The target is Bis(5'-nucleosyl)-tetraphosphatase [asymmetrical] from Acidiplasma.

Target sequence: MELNEYSYGIILYKKNSSLKFLLLKRSEGWLDFPKGHIEKNETEIEAAIRETFEETGIKINPDDIDRKFSYSMCYKFQRGNDMVIKHVTMFLSEINDDASIRISAEHSGYMWLDYNDCMKNLSHENQREMIKNVYEYLNTRK

Starting minibinder: QKSPILSVSLAVNADGSLHVYVGDDEFEFDDEDELLEHVEEMIESGGDPDLIDLLLAIIERRAKHSSKSFQKRYESLKKMFEEKQRQQ

Modelled complex:
């Protein structure tokens, strides 16, 4: 049957010496951004902050989230006998270069990638479209 | 993560304009009302129902946090789509 899943996360970037994005390496080998399912009685922002902390150890202040940017995706995939409709909304936040990262056990590593390396290493078109929009947003805002 | 069968993406820009991706196709709308007008046209012209379903799904989350008039317009479009599907 059709199942709906709602995930929220934060695209984390730093620009101390150059613009870089935080990617988490899944056990299966592909890269993703920190995100996860919303819980009862959470706002979307609260879910994004909690999941980011759980997966990276980085605690984001709600006031540091860029409220002028968001990126939403909706897509279908098969999971066993179920058709899953996945809803994802990603927010954006700058972090300090010296933040300590502590990844969760379900990930095998993390990488700081610049834009070109994101485009080369992200395997899904919607992830590449998302980071293209983030890159354009960051380069055009004043 | 499994490869998606069908995907729609929506970016909201600082000025409120919307960037929408449908597979390889890309659309820009000045605001949410233009997006809903586009979805209405897709429903009336017999566009891909799986794609319309995903567009309505991605809009649904925004509608819950939008004005009452936007919510009513969204609900009207959803009803129109459901009725059109019944006539097939």
């Amino acid at each position: 049957m059709e199942l709906n899943e709602y995930s929220y996360g934060i695209i984390l970037y730093k620009k101390n010496s150059s613009l870089k994005f935080l990617l988490l390496k899944r056990s299966e080998g592909w890269l993703d951004f920190p995100k996860g399912h919303i819980e009862k009685n959470e706002t979307e922002i609260e879910a994004a902050i909690r999941e980011t902390f759980e997966e990276t150890g980085i605690k984001i202040n709600p006031d540091d989230i860029d409220r002028k940017f968001s990126y939403s995706m909706c897509y279908k995939f098969q999971r066993g006998n179920d058709m899953v409709i996945k809803h994802v909304t990603m927010f954006l936040s700058e972090i300090n270069d010296d933040a300590s990262i502590r990844i969760s056990a379900e990930h095998s590593g993390y990488m700081w990638l610049d834009y070109n390396d994101c485009m080369k290493n992200l395997s899904h078109e919607n992830q590449r479209e998302m980071i293209k929009n983030v890159y354009e947003y960051l380069n055009t805002r004043k | 993560q499994k490869s998606p069968i069908l995907s729609v993406s929506l970016a909201v820009n600082a000025d409120g304009s919307l960037h929408v991706y449908v597979g390889d196709d890309e659309f820009e709308f000045d605001d949410e009302d233009e997006l809903l007008e586009h979805v209405e046209e897709m429903i009336e012209s017999g566009g891909d129902p799986d794609l319309i379903d995903l567009l309505l799904a991605i809009i649904e989350r925004r509608a819950k946090h939008s004005s009452k008039s936007f919510q009513k317009r969204y609900e009207s479009l959803k009803k129109m789509f459901e009725e059109k599907q019944r006539q097939q």

All structures and binding effects described here come from computation, not from experiment.

## Variant 1: N13Y, D50N

N13, on the binder's first strand, only grazes target K68, while D50, on its second helix, forms a salt bridge with target K76. Changing both gives a poorer predicted binder than the start. The variant cannot be placed reliably on the target, so its contacts are unknown. Asparagine lacks the charge for a salt bridge, which may matter, but the tyrosine could also be responsible.

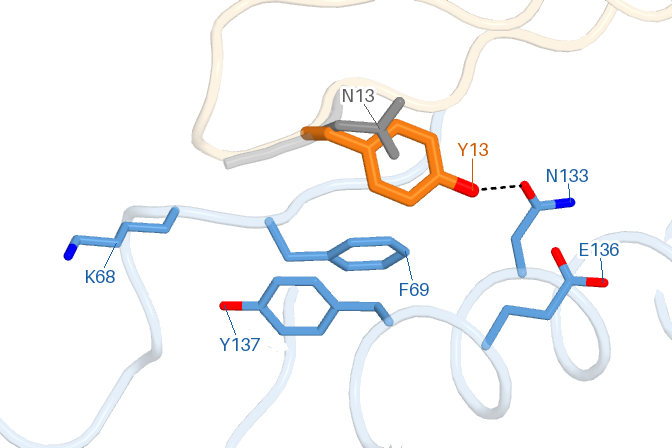
N13Y near target K68, F69, N133 and Y137, with the old side chain gray, the new one orange and target residues blue. Here and below, any dashes link polar atoms that lie close in one sampled model; the discussion ignores those that don't recur across predictions.

## Variant 2: N13Y, A14L, L54F

N13Y now comes with changes at loop residue A14, which rests against target K68 and Y137, and helix residue L54, which covers target C74, Y75 and K76. The result is a large predicted loss, again without a dependable binding arrangement. All three side chains grow, so crowding is plausible, though no single change can be blamed.

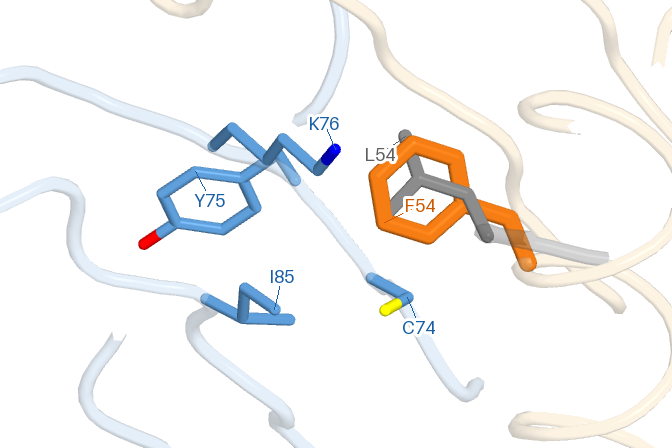
L54F with target C74, Y75, K76 and I85.

## Variant 3: H19E, D50E, R61T

H19, on the binder's second strand, brushes target N133. On the helix, D50 pairs with target K76, and R61 lies against target Y6 and forms a salt bridge with target E44.

Predicted binding is essentially unchanged, and the start remains the running best. E19 hydrogen bonds to N133, E50 keeps its salt bridge, and binder E60 finds Y6. The short T61 hardly reaches the target, however, and binder I5 and L6 lose their backbone bonds to K76. Gains and losses may cancel.

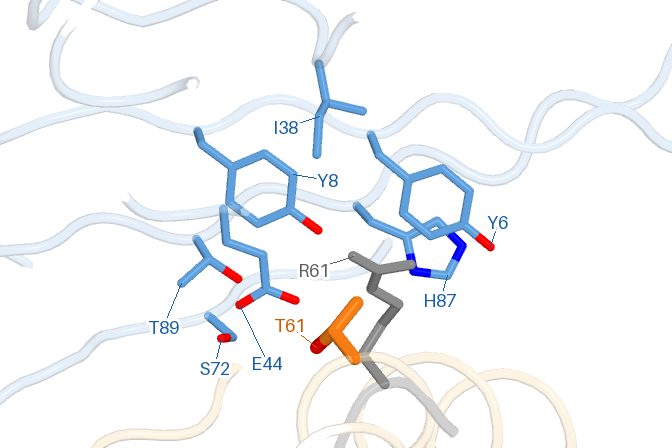
R61T with target Y6, Y8, E44, H87 and T89.

## Variant 4: I5V, A11H, I58Q

On the binder's first strand, I5 bonds to the backbone of target K76 and touches M83, while A11 sits against target Y71 and N133. Helix residue I58 covers target S72 through C74.

Predicted binding is weaker. H11 and Q58 make hydrogen bonds to target S70 and S72, respectively, but V5 has no lasting contact, and binder L6 and V12 lose their backbone bonds. The new polar contacts apparently do not compensate for looser pairing between the binder and target strands.

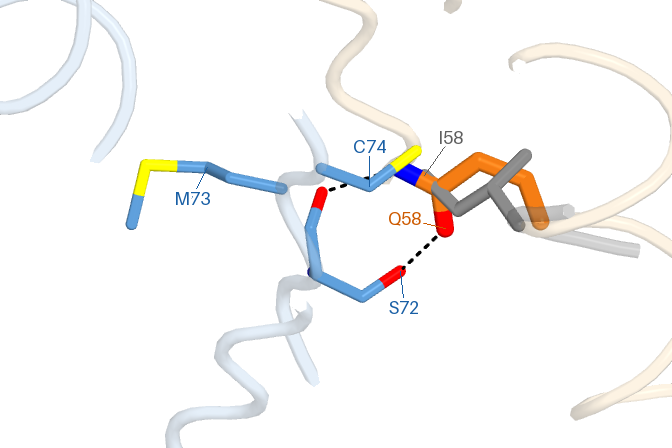
I58Q with target S72, M73 and C74.

## Variant 5: Q1N

The binder's first residue, Q1, leans on target W30 and H124. Shortening it to asparagine is predicted to be tolerated, without advantage, and is not kept. N1 makes no steady contact and binder K2 leaves target F77, which suggests that these terminal contacts contribute little in this design.

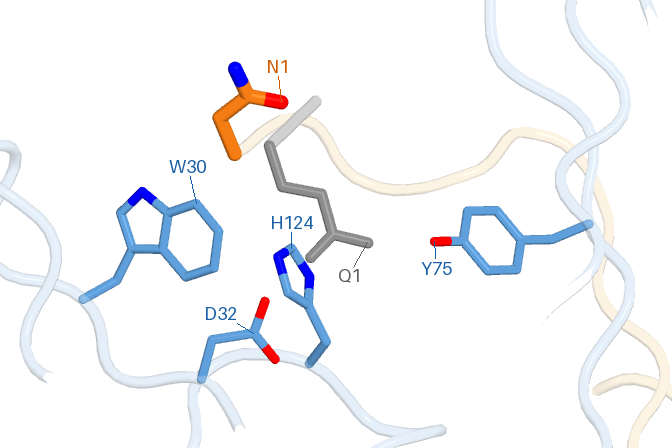
Q1N with target W30, D32, Y75 and H124.

## Variant 6: S3E

S3, in the binder's N-terminal loop, has only slight contact with target F77. Glutamate here brings a large predicted gain, and this variant becomes the running best.

E3 itself merely skims target H124. Farther away, binder A14 gains contact with target T140 and R141, while binder Y21 stops resting against target N133. The binder may settle differently, but the contacts do not explain so large an effect.

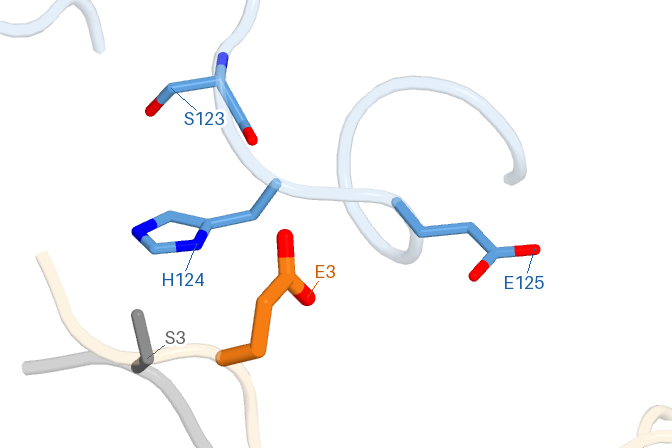
S3E with target S123, H124 and E125.

## Variant 7: Q1L, L6E, A11Q

In the running best, Q1 touches target W30, L6 bonds to the backbone of target K76, and A11 meets target Y71 and N133. Together, these changes reduce predicted binding.

L1 has no stable contact, E6 loses the backbone bond, and Q11 retains only Y71. Binder V12 also loses its bond to target S70, and binder D24 and D53 approach the like charges of target E129 and E2. Frayed strand pairing and repulsion are both plausible causes.

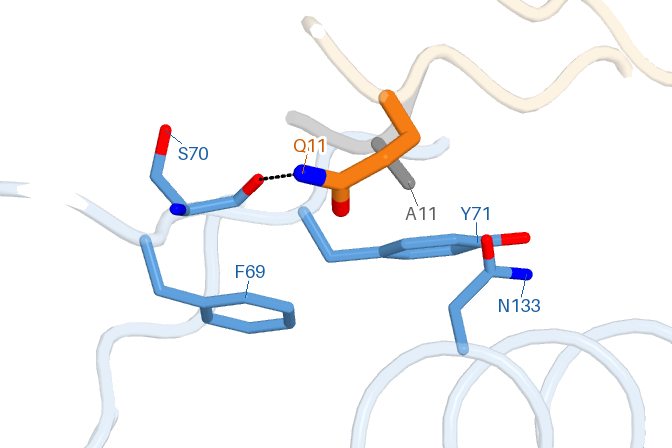
A11Q with target F69, S70, Y71 and N133.

## Variant 8: P4L

P4 comes just before the binder's first strand and lies against target Y75. With leucine in its place, predicted binding is much weaker.

L4 still touches Y75. Binder A14 loses target T140 and R141, while binder D53 gains a salt bridge to target K76 but nears target E2. These distant shifts hint at a repositioned binder, though they leave the size of the loss unexplained.

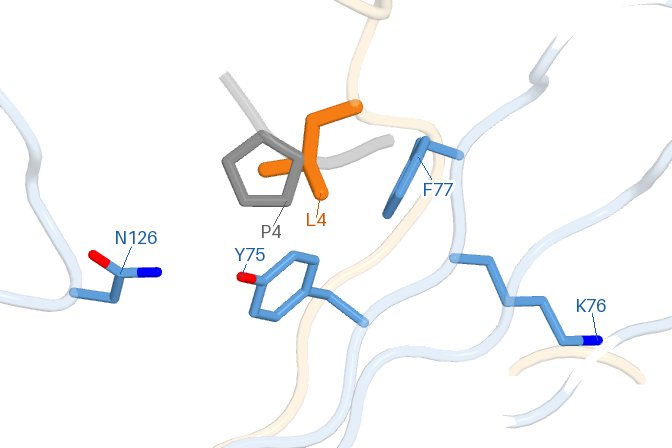
P4L with target Y75, K76, F77 and N126.

## Variant 9: V8L

V8, in the middle of the binder's first strand, exchanges backbone hydrogen bonding with target C74. Leucine is predicted to be severely damaging, and no trustworthy complex emerges. Valine branches next to the backbone and favors strand geometry. Leucine is longer and lacks that branch, so it may disturb the strand or the binder's packing around it.

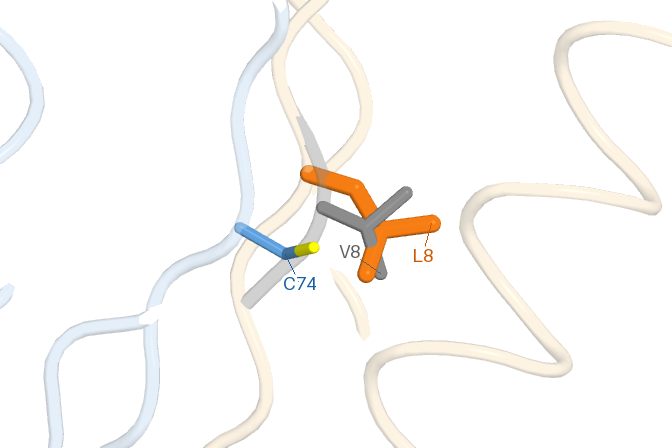
V8L with target C74.

## Variant 10: N13F, A14G

At the end of the same strand, N13 now lightly touches target N133 and Y137, and A14 rests against target Y137, T140 and R141. This variant is a better predicted binder, and both changes enter the running best.

F13 nestles among target F69, N133, E136 and Y137, a partly aromatic patch that suits a nonpolar ring. G14 bonds to the backbone of target K68, extending the pairing, and binder E3 and H19 gain hydrogen bonds to target H124 and N133. Glycine's flexibility may help the ring fit. The earlier tyrosine variants had an extra hydroxyl, no glycine and other differences, so the contributions cannot be separated.

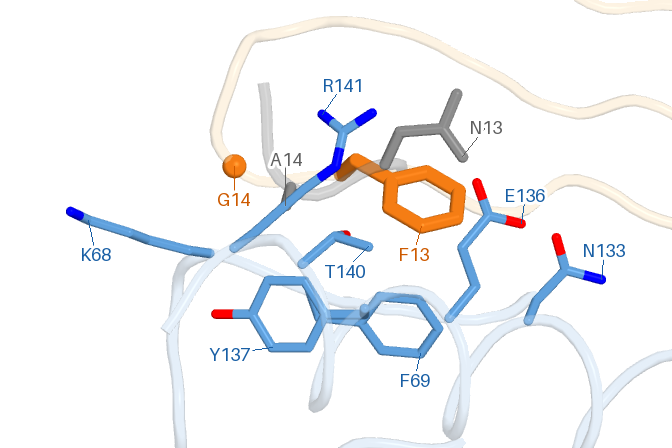
N13F and A14G with target K68, F69, N133, E136 and Y137.

## Variant 11: V12I, A57M

Strand residue V12 bonds to the backbone of target S70, and helix residue A57 just reaches target C74 and H87. Enlarging both leaves predicted binding about the same, so neither is kept. I12, branched like valine, preserves the backbone bond. M57 fits against target C74, I85 and H87, but the added contact brings no evident benefit.

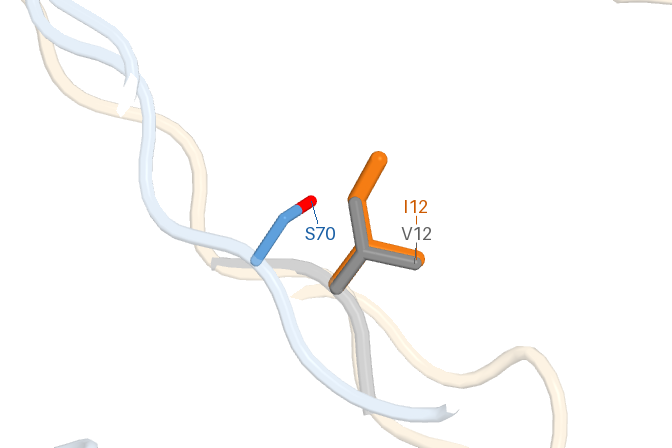
V12I with target S70.

## Variant 12: K64R

K64, late in the binder's second helix, has no consistent target contact. Arginine is predicted to be tolerated, and the running best stands. R64 only brushes target E44, while binder R61 trades target Y6 for T89. Exchanging one positive side chain for another at the margin probably alters little.

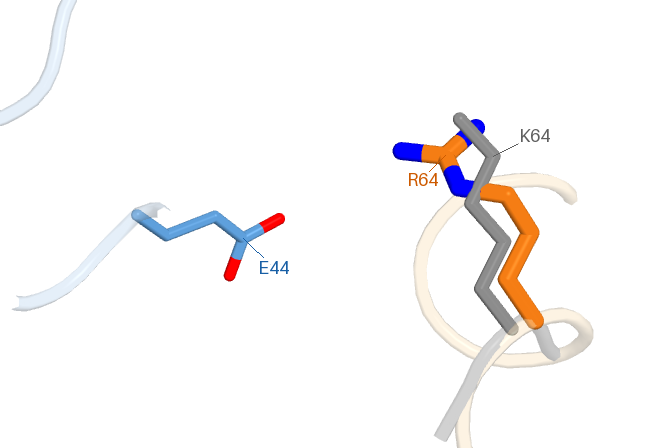
K64R with target E44.

## Variant 13: Q1P, K2P, D50E

At this stage Q1 has no steady contact, K2 grazes target F77, and D50 holds its salt bridge to target K76. Predicted binding is improved, and all three changes are carried forward.

P1 lies against target W30 and H124, and P2 meets F77 while its backbone hydrogen bonds to H124. Binder P4 also reaches H124, and E50 keeps the salt bridge. Prolines stiffen a chain and stack well on aromatic rings, so a more ordered terminus is a likely explanation, although no change is tested alone.

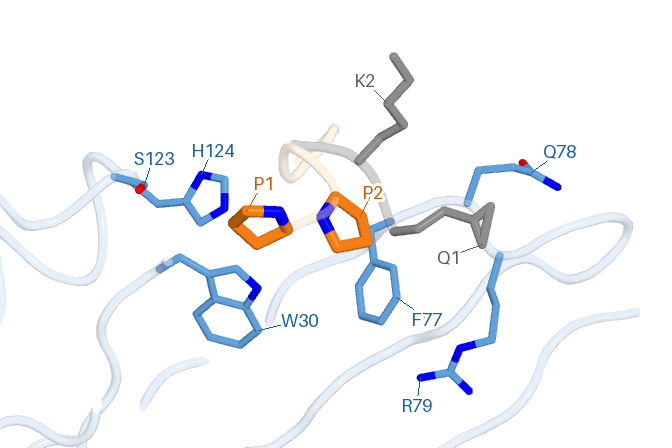
Q1P and K2P with target W30, F77, S123 and H124.

## Variant 14: I5S, A11T

I5 bonds to the backbone of target K76 and fits against F77 and M83, while A11 touches target Y71 and N133. These polar replacements give a much poorer predicted binder.

T11 hydrogen bonds to N133 but leaves Y71 for F69. S5 loses hold of the target, binder L6 loses its backbone bond, and binder P2 leaves F77. Binder E3 bonds to the backbone of target E125 but approaches its negative charge. As with I5V, shrinking the hydrophobic side chain may release this end of the strand, though position 11 changes in both cases.

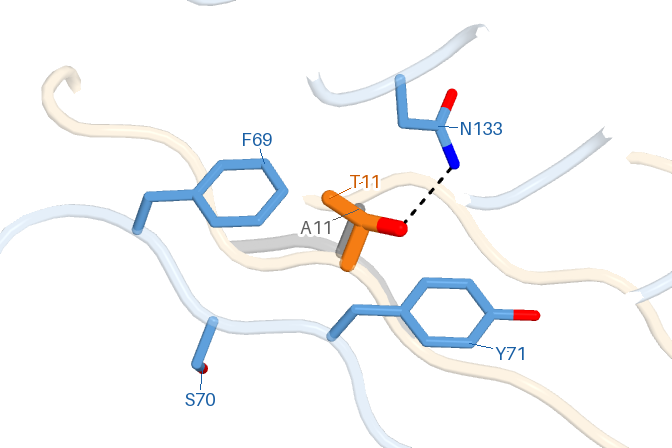
A11T with target F69, S70, Y71 and N133.

## Variant 15: K68A

The binder's own K68, on its third helix, makes no lasting contact with the target. Predicted binding is unchanged with alanine, and the change is not kept. A68 makes no steady contact either, as expected for a position outside the interface.

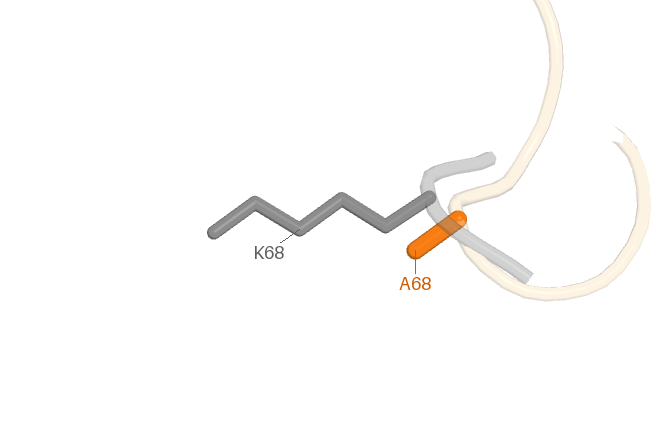
Binder K68A, with no target residue close enough to be drawn.

## Variant 16: I58Q

I58 covers target S72, M73 and C74, and here it is changed alone. The outcome is a predicted loss.

Q58 retains those neighbors and adds hydrogen bonds to S72 and the M73 backbone. Binder R61 leaves target Y6 and H87 and pairs with E44. Burying an amide means stripping away its water, and the new bonds probably fail to repay that cost. I58Q may therefore have contributed to the loss in variant 4 too.

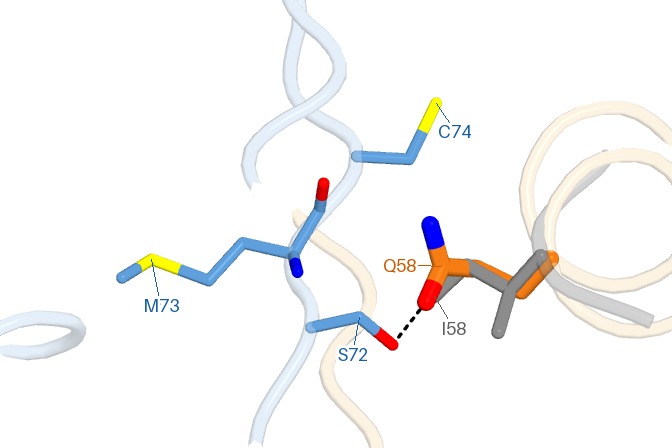
I58Q with target S72, M73 and C74.

## Variant 17: L6W, Y21H, E50Q

L6 bonds to the backbone of target K76, and E50 pairs with its charge. Y21, on the binder's second strand, lies against target E129 and hydrogen bonds to N133. The combination is predicted to be damaging.

W6 keeps the backbone bond and leans on K76. H21 bonds to E129 but loses N133, and Q50 replaces the salt bridge with a hydrogen bond. Binder P4 and I5 also lose target H124 and F77, respectively. The loss echoes variant 1, which likewise neutralizes position 50, but neither variant isolates that charge.

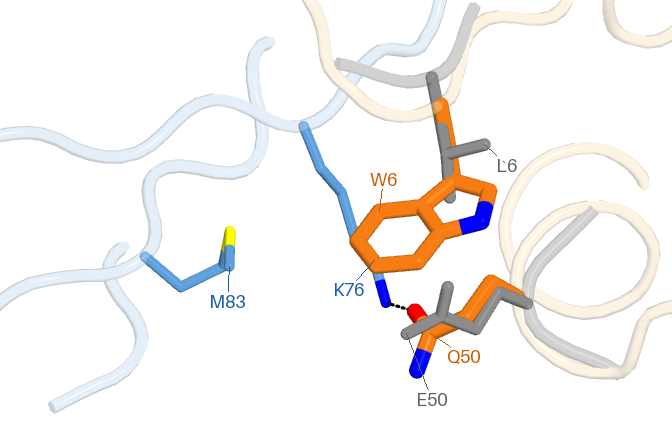
L6W and E50Q with target K76 and M83.

## Variant 18: P4I, V12I

P4 now touches target Y75 and H124, and V12 bonds to the backbone of target S70. With isoleucine at both positions, predicted binding is about the same, and neither change is kept. Both residues preserve their contacts. Proline is thus not indispensable at position 4, despite the P4L result. Isoleucine's branching or the prolines now preceding it may explain the difference.

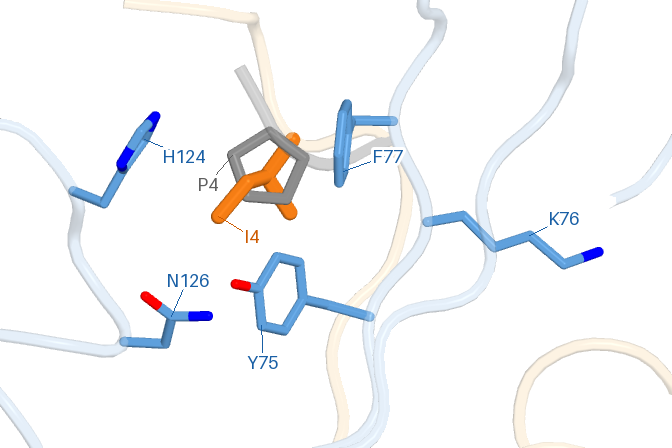
P4I with target Y75, K76, F77, H124 and N126.

## The final design

The best design overall is variant 13. It carries Q1P, K2P, S3E, N13F, A14G and D50E, and its predicted binding is much stronger than that of the start, with a confidently modelled interface.

Final sequence: PPEPILSVSLAVFGDGSLHVYVGDDEFEFDDEDELLEHVEEMIESGGDPELIDLLLAIIERRAKHSSKSFQKRYESLKKMFEEKQRQQ

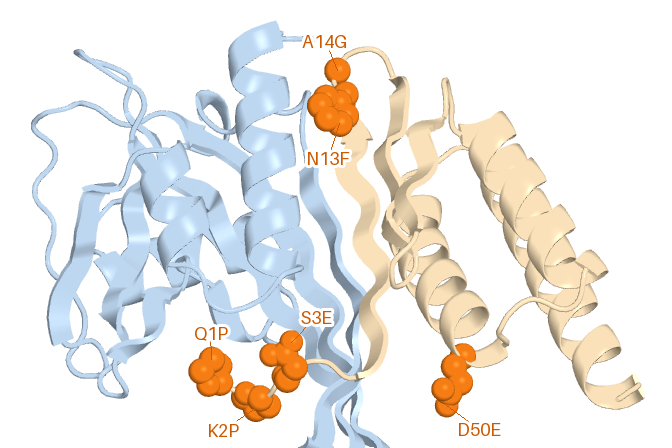
The final complex, with the target pale blue, the binder pale orange and side chains that differ from the start as orange spheres.

## What this target wants

The predictions favor a binder strand that pairs with the target's backbone at K76, C74, S72 and S70, continuing to K68. Along that strand they favor isoleucine at binder position 5 against target F77 and M83, valine at 8, a small alanine at 11, and valine or isoleucine at 12. The support for positions 5 and 11 comes only from combined changes.

At one end, a proline-rich terminus with glutamate at binder position 3 suits target W30, Y75, F77 and H124. At the other, binder F13 together with G14 suits the patch around target F69 and Y137, while binder Y21 hydrogen bonds to target N133. The binder helix is best modelled with aliphatic residues at 54 and 58 over the target strand and, more tentatively, an acidic residue at 50 facing target K76.

The predictions disfavor leucine at binder positions 4 and 8, glutamine at 58, and combinations that shrink position 5 while enlarging 11. Extra side-chain hydrogen bonds bring no predicted benefit when they come at the expense of strand pairing or hydrophobic packing.